# Nanobody variants against V-type ATP synthase subunit F

The target is bacterial V-type ATP synthase subunit F.

Target sequence: MNQKAEVAAIGTDESILIFNAVGIRTFMTKSMTEADQIIFQLVNQKFKIIYVSEEIYSNIPETILKYQSQTFPVIIPIPTKEGSQNVGLKKIQENVEKAIGINIF

Starting nanobody, numbered sequentially along the chain: EVQLVESGGGLVQAGGSLRLFCAASGFKFDRDYWAWLRQAPGKRREWVALISNSGRADYAKSVKDRFTISRDNAKNTVSLQMNSLKPEDTAIYFCAKGVQINRDFDPSWGQGTQVTVSS

Predicted starting complex, target first:
């Protein structure tokens, strides 16, 4: 089973592109309204894990609360500030590999 | 559809340098990124470097300060300058080009080029 189709990433700047480079469906937007719409579409497509940049996460609290009572999706904030720490990005790669149980690198 | 061809691999002694090159053919889009990844024998494929449409580059910690990614938008090409090569850099190197369609990115992949670093 292809686990990559169940994981997506949404960011506000180019730091999110590393997810796409490793095969994760990735979206870029600076609009919180668009971010909410993208999350809604991903939920309808049965995505299980949605990484969102910290900027988006902090600015859509109603959407975060809406999905907290459900098993899926799990919405996970990630640091996306420019020049983000190498530790953060590498840690995210490791967590994605553990969560979906396949080597995507 | 975009097609990618890597070149520039080969055998080099430790401490040496190589420059990898990747050219794309097919449709060009105005928003994209390039990446280099590598896969060593018995290891998982790992990303190496990424350069965005705006020219911002990022590197894996293992190659930072030794490798430099560059793009030429007019020629639809990307290169990877690899200096101070080490035996652990031995791998098949792949280029990738992601193209933004709407807000979603769709990557294309090359066939790879072998780099072998002897001690």
């Amino acid at each position: 089973m292809n686990q990559k189709a169940e994981v997506a990433a949404i960011g506000t700047d180019e730091s999110i592109l590393i997810f796409n480079a490793v095969g994760i469906r990735t979206f870029m937007t600076k609009s919180m309204t668009e971010a909410d719409q993208i999350i809604f579409q991903l939920v309808n497509q049965k995505f299980k894990i949605i990484y969102v940049s910290e900027e988006i996460y902090s600015n859509i609290p109603e959407t975060i609360l809406k999905y907290q009572s459900q098993t899926f999706p799990v919405i996970i904030p990630i640091p996306t500030k420019e020049g983000s720490q190498n530790v953060g990005l590498k840690k995210i790669q490791e967590n994605v590999e553990k969560a979906i149980g396949i080597n995507i690198f | 559809e975009v097609q990618l061809v890597e070149s520039g691999g080969g055998l080099v002694q430790a401490g040496g340098s190589l420059r990898l090159f990747c050219a794309a053919s097919g449709f060009k889009f105005d928003r994209d990124y390039w990446a280099w990844l590598r896969q060593a024998p018995g290891k998982r494929r790992e990303w190496v470097a990424l350069i965005s449409n705006s020219g911002r580059a990022d590197y894996a910690k293992s190659v930072k300060d030794r490798f430099t990614i560059s793009r030429d938008n007019a020629k639809n090409t990307v290169s990877l300058q690899m200096n101070s090569l080490k035996p652990e850099d031995t791998a098949i190197y792949f280029c990738a080009k992601g193209v933004q369609i709407n807000r979603d990115f769709d990557p294309s992949w090359g066939q790879g080029t072998q780099v072998t670093v002897s001690s």

All structures and binding effects here are computed predictions that only experiments could confirm.

Round 1. L50W enlarges a CDR2 leucine that rests against target Leu17. Set against the starting design, the first incumbent, the variant shows inferior predicted binding. It has no reliable modelled pose, but the indole may be too bulky for the space beside this target helix.

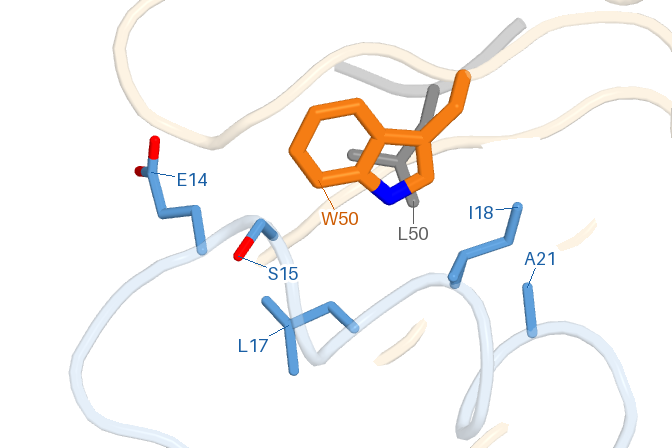
L50W near target Leu17, Ile18 and Ala21, with the old side chain in gray, the new one in orange and target residues in blue. Only one of the repeated predictions is pictured each time, with dashes for its possible hydrogen bonds; the text follows the consensus of the predictions, so the two can differ.

Round 2. R56K+G98T changes CDR2 Arg56, which grazes target Glu14, Ser15 and Gly83, and CDR3 Gly98, which just reaches target Asn20. The short version: much worse predicted binding. The new contacts are uncertain. Threonine might crowd the base of CDR3, or lysine might lack arginine's reach, but the effects cannot be separated.

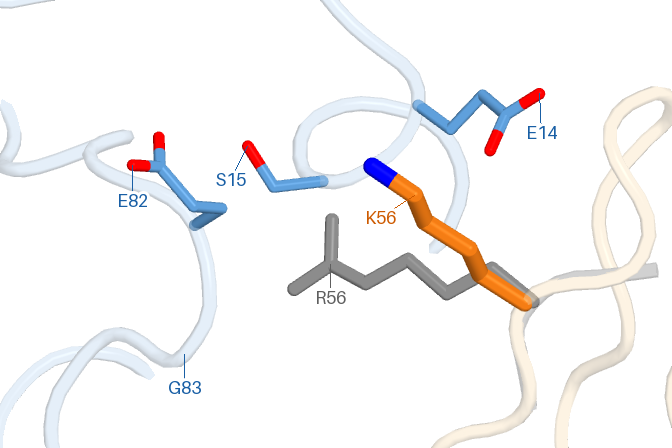
R56K overlaid on the incumbent's pose, near target Glu14, Ser15 and Gly83.

Round 3. L50R puts a positive charge in place of the leucine that meets target Leu17. The variant is expected to lose much of its affinity. No dependable pose emerges; a guanidinium group is probably costly to bury against this hydrophobic patch.

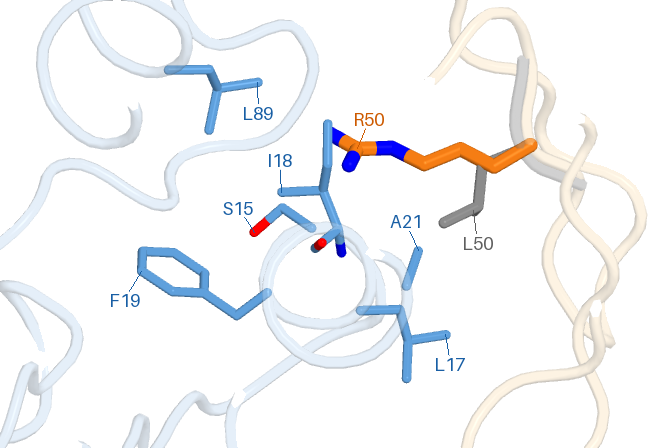
L50R overlaid on the incumbent's pose, near target Leu17, Ile18 and Leu89.

Round 4. Y33I+L50R pairs that same edit beside target Leu17 with replacement of CDR1 Tyr33. The tyrosine lies across target Leu17, Asn20 and Ala21, hydrogen bonding to the Asn20 side chain and the backbone of Asn20 and Ala21. Relative to the incumbent, the pair is predicted to bind far worse. Its placement is unresolved. Isoleucine cannot supply tyrosine's hydrogen bonds, though L50R alone could account for the result.

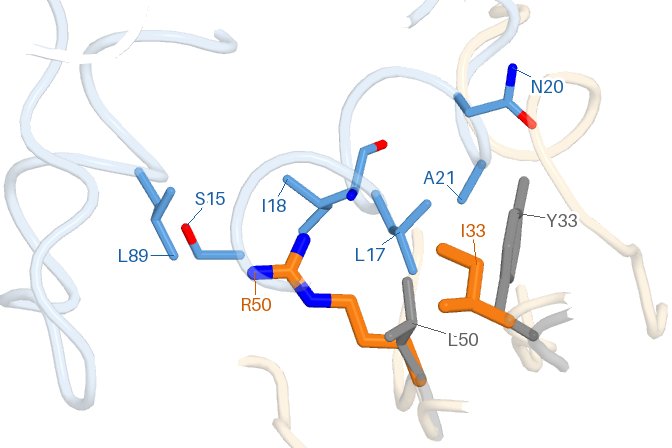
Y33I+L50R overlaid on the incumbent's pose, near target Leu17, Asn20 and Ala21.

Round 5. R103I+P107S alters CDR3 at Arg103, which forms a salt bridge with target Glu34, and Pro107, which sits against target Asn20. The pair greatly weakens computed binding. With no trustworthy pose, the lost charge pairing and a more flexible loop are both plausible causes.

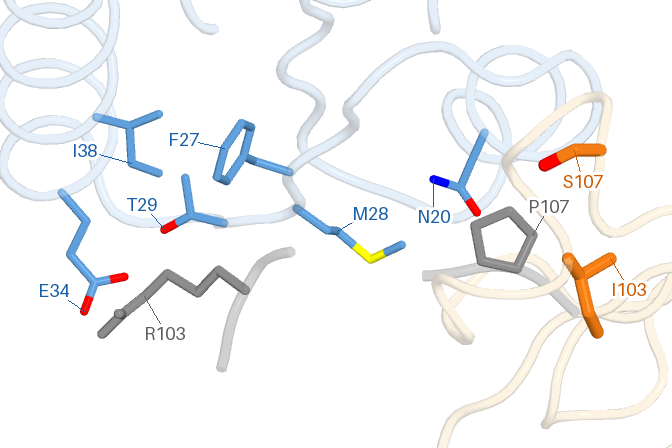
R103I+P107S overlaid on the incumbent's pose, near target Asn20 and Glu34.

Round 6. F105L shrinks CDR3 Phe105, which nestles among target Leu17, Asn20 and Met28 while its backbone hydrogen bonds to target Asn20 and the Thr26 backbone. Compared with the incumbent, its predicted binding is far inferior. The variant cannot be placed with confidence. Leucine is still hydrophobic, so the ring's size and flat shape probably matter, perhaps by holding the loop in position for those backbone bonds.

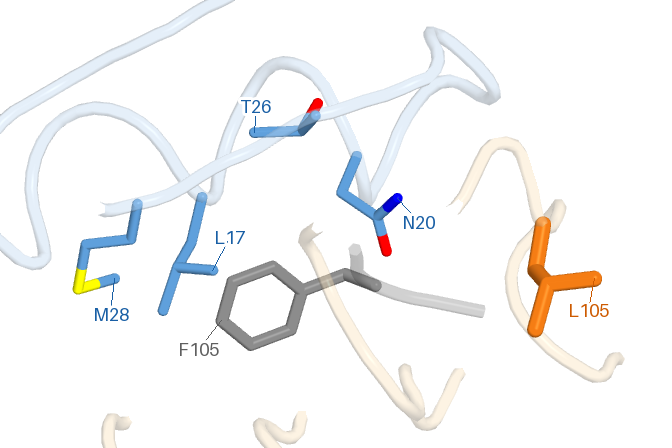
F105L overlaid on the incumbent's pose, near target Leu17, Asn20, Thr26 and Met28.

Round 7. S52K+P107N replaces CDR2 Ser52, a hydrogen bond partner of target Glu14, and binder Pro107 beside target Asn20. In short, much worse binding is expected. No clear binding geometry results. Although lysine complements glutamate in charge, it may be too long for this close contact, and losing the proline could equally be responsible.

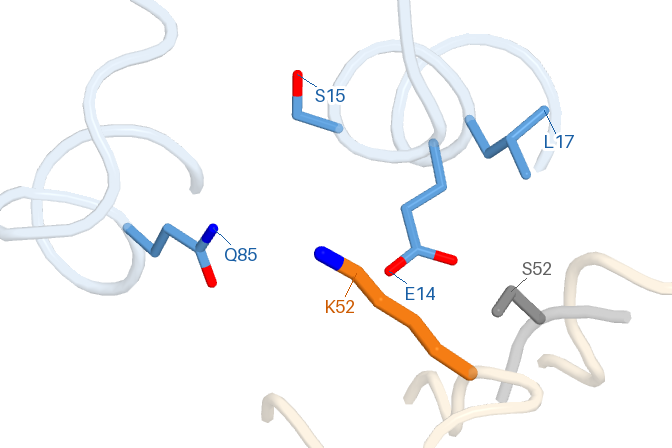
S52K near target Glu14, Ser15, Leu17 and Gln85.

Round 8. Y33W+D104Q changes the tyrosine covering target Leu17, Asn20 and Ala21, along with CDR3 Asp104, which touches target Phe27 and forms a salt bridge with target Arg25. The variant is predicted to lose affinity. Binder Trp33 keeps the packing and the bond to the Asn20 side chain, but loses the bonds to the target backbone. Binder Gln104 retains its neighbours without the salt bridge. Elsewhere, binder Leu50 reaches target Ile18 and binder Arg44 leaves target Asn103. Either edit's polar losses could explain the decline.

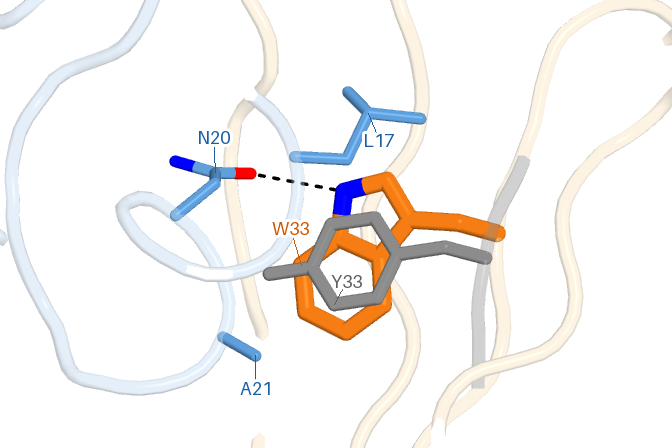
Y33W near target Leu17, Asn20 and Ala21.

Round 9. L50Y introduces a phenol ring where leucine contacts target Leu17. Relative to the incumbent, it binds far worse in the prediction. Its contacts are undetermined, but with tryptophan, arginine and tyrosine all disfavored, the site appears to suit a compact aliphatic side chain.

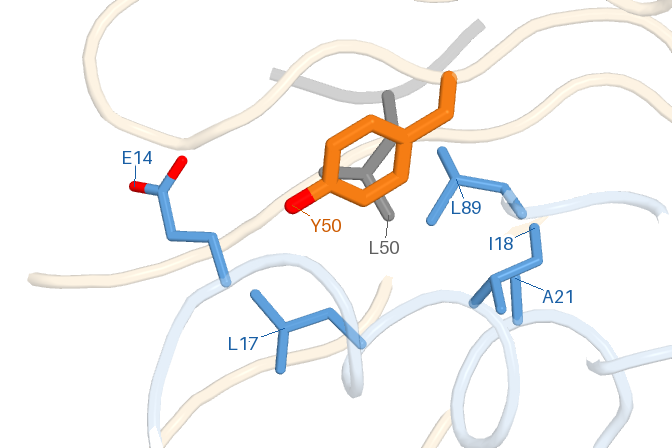
L50Y near target Leu17, Ile18, Ala21 and Leu89.

Round 10. N53S shortens a CDR2 asparagine that only brushes target Glu14. The edit sharply weakens modelled binding. No reliable pose is available, and such a marginal original contact does not explain the size of the loss.

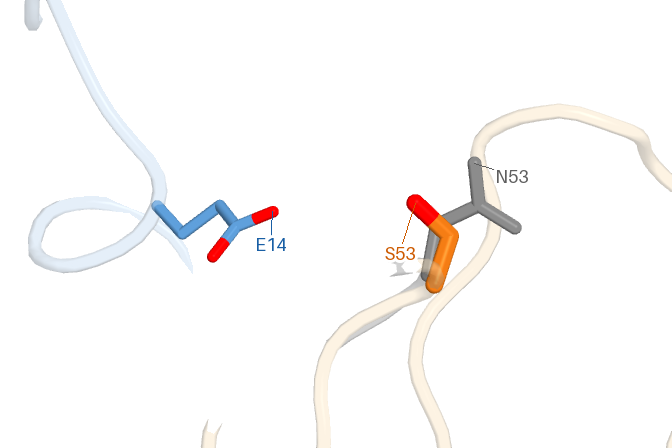
N53S overlaid on the incumbent's pose, near target Glu14.

Round 11. Y33W, now alone, replaces the tyrosine that hydrogen bonds to target Asn20 and Ala21. Set against the incumbent, its computed binding is far inferior. This time the pose is uncertain. Tyrosine's hydroxyl likely gives it a hold on the helix backbone that an indole cannot reproduce. The contacts do not explain why the loss is milder alongside D104Q.

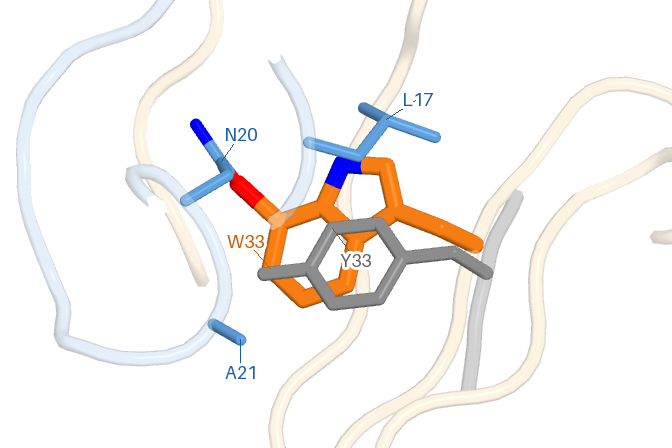
Y33W beside target Leu17, Asn20 and Ala21.

Round 12. D104T puts a neutral, branched residue in place of the aspartate that pairs with target Arg25 and leans on Phe27. The variant is predicted to gain affinity and becomes the incumbent. Binder Thr104 gives up the salt bridge, stays against Phe27 and hydrogen bonds to the target Thr26 backbone. Binder Pro107 now meets target Gln3, and framework Trp109 touches target Asn2 and bonds to the Ala21 backbone, while binder Tyr33 loses its bond to the target Asn20 backbone. The new contacts apparently outweigh those surrendered.

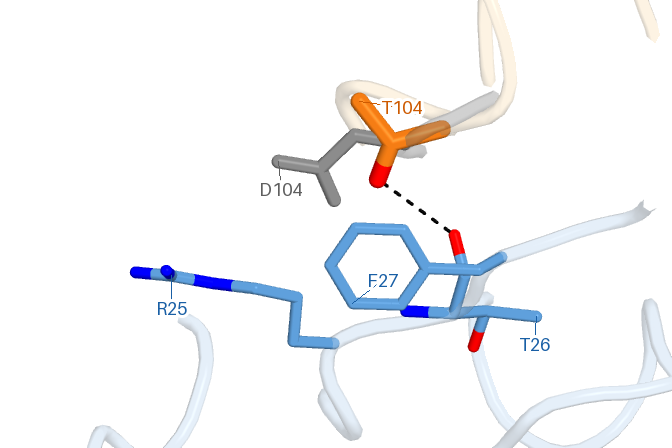
D104T near target Arg25, Thr26 and Phe27.

Round 13. T104W replaces the new threonine, which bonds to target Thr26 and touches Phe27. Relative to the incumbent, it is expected to bind far worse. No convincing complex is obtained. Tryptophan removes the hydroxyl and may be too large to lie along this target strand.

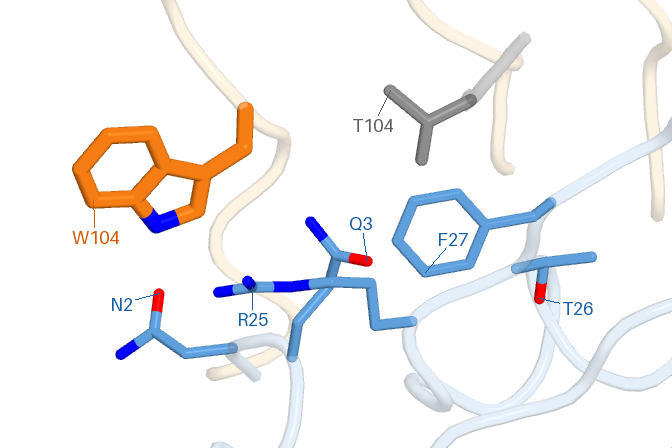
T104W overlaid on the incumbent's pose, near target Arg25, Thr26 and Phe27.

Round 14. P107G removes the proline ring that rests on target Gln3 and Asn20. The edit greatly weakens predicted binding. The pose is unresolved, but glycine offers no side chain for packing and probably loosens CDR3.

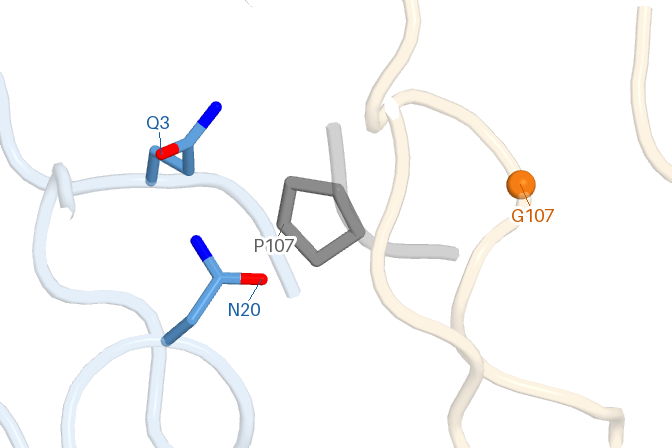
P107G overlaid on the incumbent's pose, near target Gln3 and Asn20.

Round 15. P107Q swaps the same proline, beside target Gln3 and Asn20, for a longer polar residue. Against the incumbent, modelled binding proves far inferior. Binder Gln107 touches target Ala21 and hydrogen bonds to the backbone of Asn20 and Ala21, and framework Trp47 reaches target Leu89. However, binder Trp109 loses target Asn2 and Gly23 and its bond to the Ala21 backbone. Glutamine may compete with that tryptophan, and, as with glycine, the loop probably misses proline's rigidity.

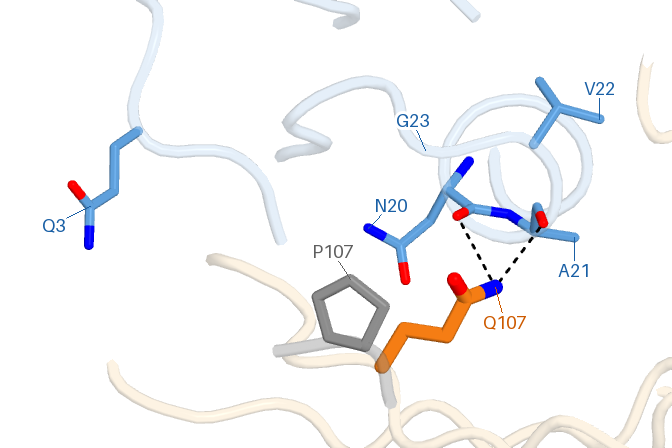
P107Q near target Gln3, Asn20, Ala21 and Gly23.

Round 16. D58F+D106Y makes aromatics of two peripheral aspartates: CDR2 Asp58, which skims target Gln85, and CDR3 Asp106, which skims target Gln3 and Asn20. The short version: better predicted binding, and both edits join D104T in the incumbent. Binder Phe58 lies against target Glu14 and Ser15, whereas binder Tyr106 only grazes Asn20. Binder Trp47 gains target Leu89, and binder Arg56 forms a salt bridge with target Asp13. Meanwhile, binder Thr104 loses its hold on target Thr26 and Phe27, and binder Pro107 leaves Gln3. The added packing may help, as may removing negative charge near an acidic patch, but neither edit is tested alone.

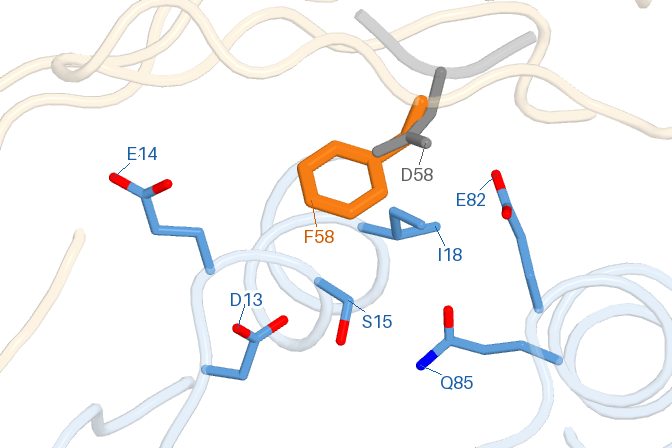
D58F near target Asp13, Glu14, Ser15 and Gln85.

Round 17. Y33P+L50E replaces the tyrosine bonded to target Asn20 and Ala21 and the leucine now touching both target Leu17 and Ile18. The variant is expected to suffer a large loss of affinity. It yields no credible pose. Proline removes the aromatic ring and hydroxyl, while glutamate brings charge to a hydrophobic surface; either could be damaging.

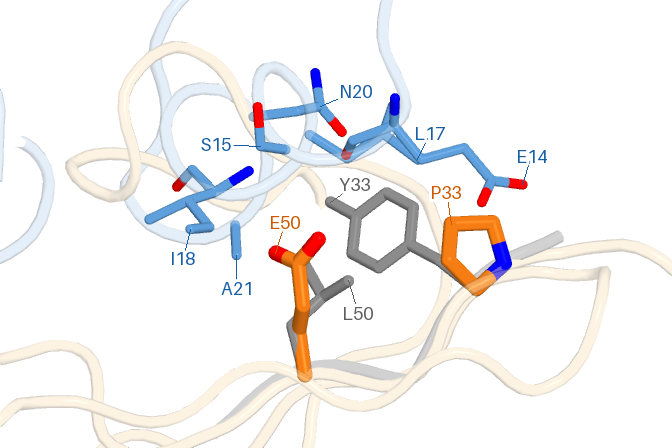
Y33P+L50E overlaid on the incumbent's pose, near target Leu17, Ile18, Asn20 and Ala21.

Round 18. T104E changes a threonine that by now makes only glancing contact with target Arg25, Thr26 and Phe27. Relative to the incumbent, the variant is predicted to bind better, and it is carried forward. Binder Glu104 forms a salt bridge with Arg25 and rests against Phe27, while binder Arg103 gains a backbone-to-backbone hydrogen bond with target Met28. Glutamate's extra length may allow the charge pairing with a better loop position than aspartate does, although the two acids are never compared in the same background.

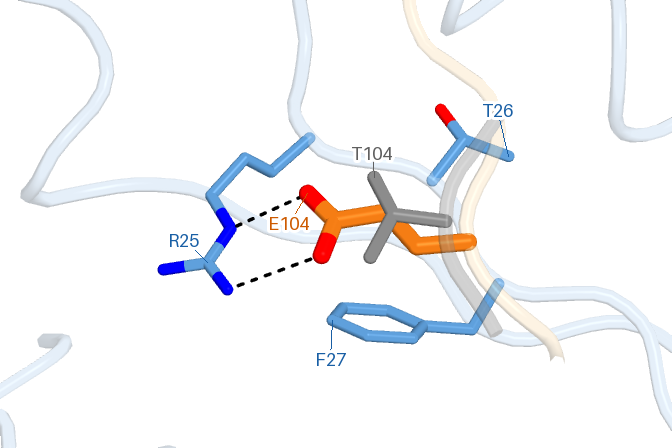
T104E near target Arg25, Thr26 and Phe27.

Round 19. N53P places proline at the CDR2 asparagine that lightly touches target Glu14. The edit leaves predicted binding about unchanged, so the incumbent stays. Binder Pro53 meets target Leu17, the backbone of binder Ser54 bonds to Glu14, and framework Arg45 touches the target's own Phe105. These additions bring no clear benefit, and they do not establish why proline is tolerated here when serine, in an earlier background, is not.

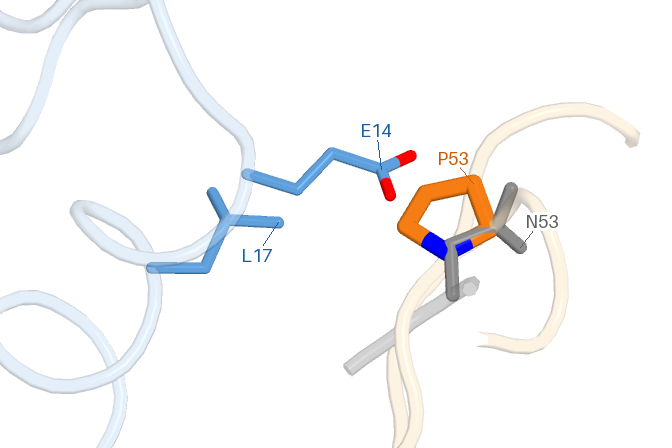
N53P near target Glu14 and Leu17.

The best design of the series is the round 18 variant, D58F+D104E+D106Y relative to the start. Its predicted binding is far better than the starting design's, and its interface is modelled with confidence.

Final sequence: EVQLVESGGGLVQAGGSLRLFCAASGFKFDRDYWAWLRQAPGKRREWVALISNSGRAFYAKSVKDRFTISRDNAKNTVSLQMNSLKPEDTAIYFCAKGVQINREFYPSWGQGTQVTVSS

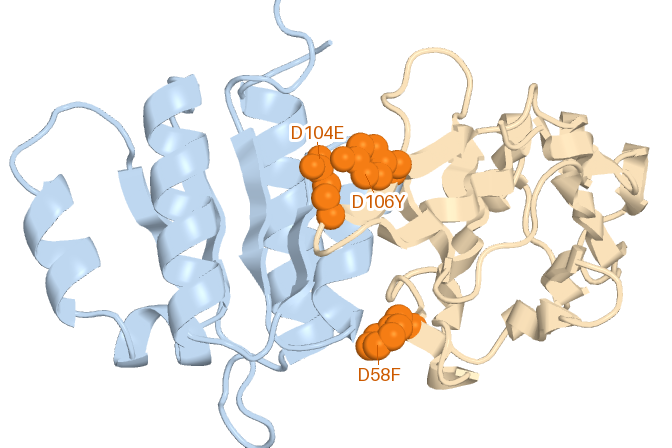
The final complex, with the target in pale blue, the binder in pale orange and the side chains of D58F+D104E+D106Y as orange spheres.

The predictions favor a binder that fits closely around the target helix bearing Leu17, Ile18, Asn20 and Ala21. On the binder, that means tyrosine at 33 for packing and hydrogen bonds, compact hydrophobic leucine at 50, a phenyl ring at 105 and rigid proline at 107. Framework Leu37, Trp47 and Trp109 extend this surface, though none is varied here.

Around that core, the favored design matches charges: binder Glu104 with target Arg25, binder Arg103 with target Glu34, binder Arg56 with target Asp13 and binder Arg44 with target Glu97. Small hydroxyl side chains at binder 52 and 54 engage target Glu14, and the CDR3 backbone pairs with the target strand at Thr26 and Met28. Aromatics at binder 58 and 106 are favored over aspartates as a pair.

The predictions argue against charge or large rings at binder 50, replacing the tyrosine at 33, tryptophan at 104, a smaller side chain at 105 and giving up proline at 107. Even lightly contacting positions call for care, as the large predicted loss with N53S shows.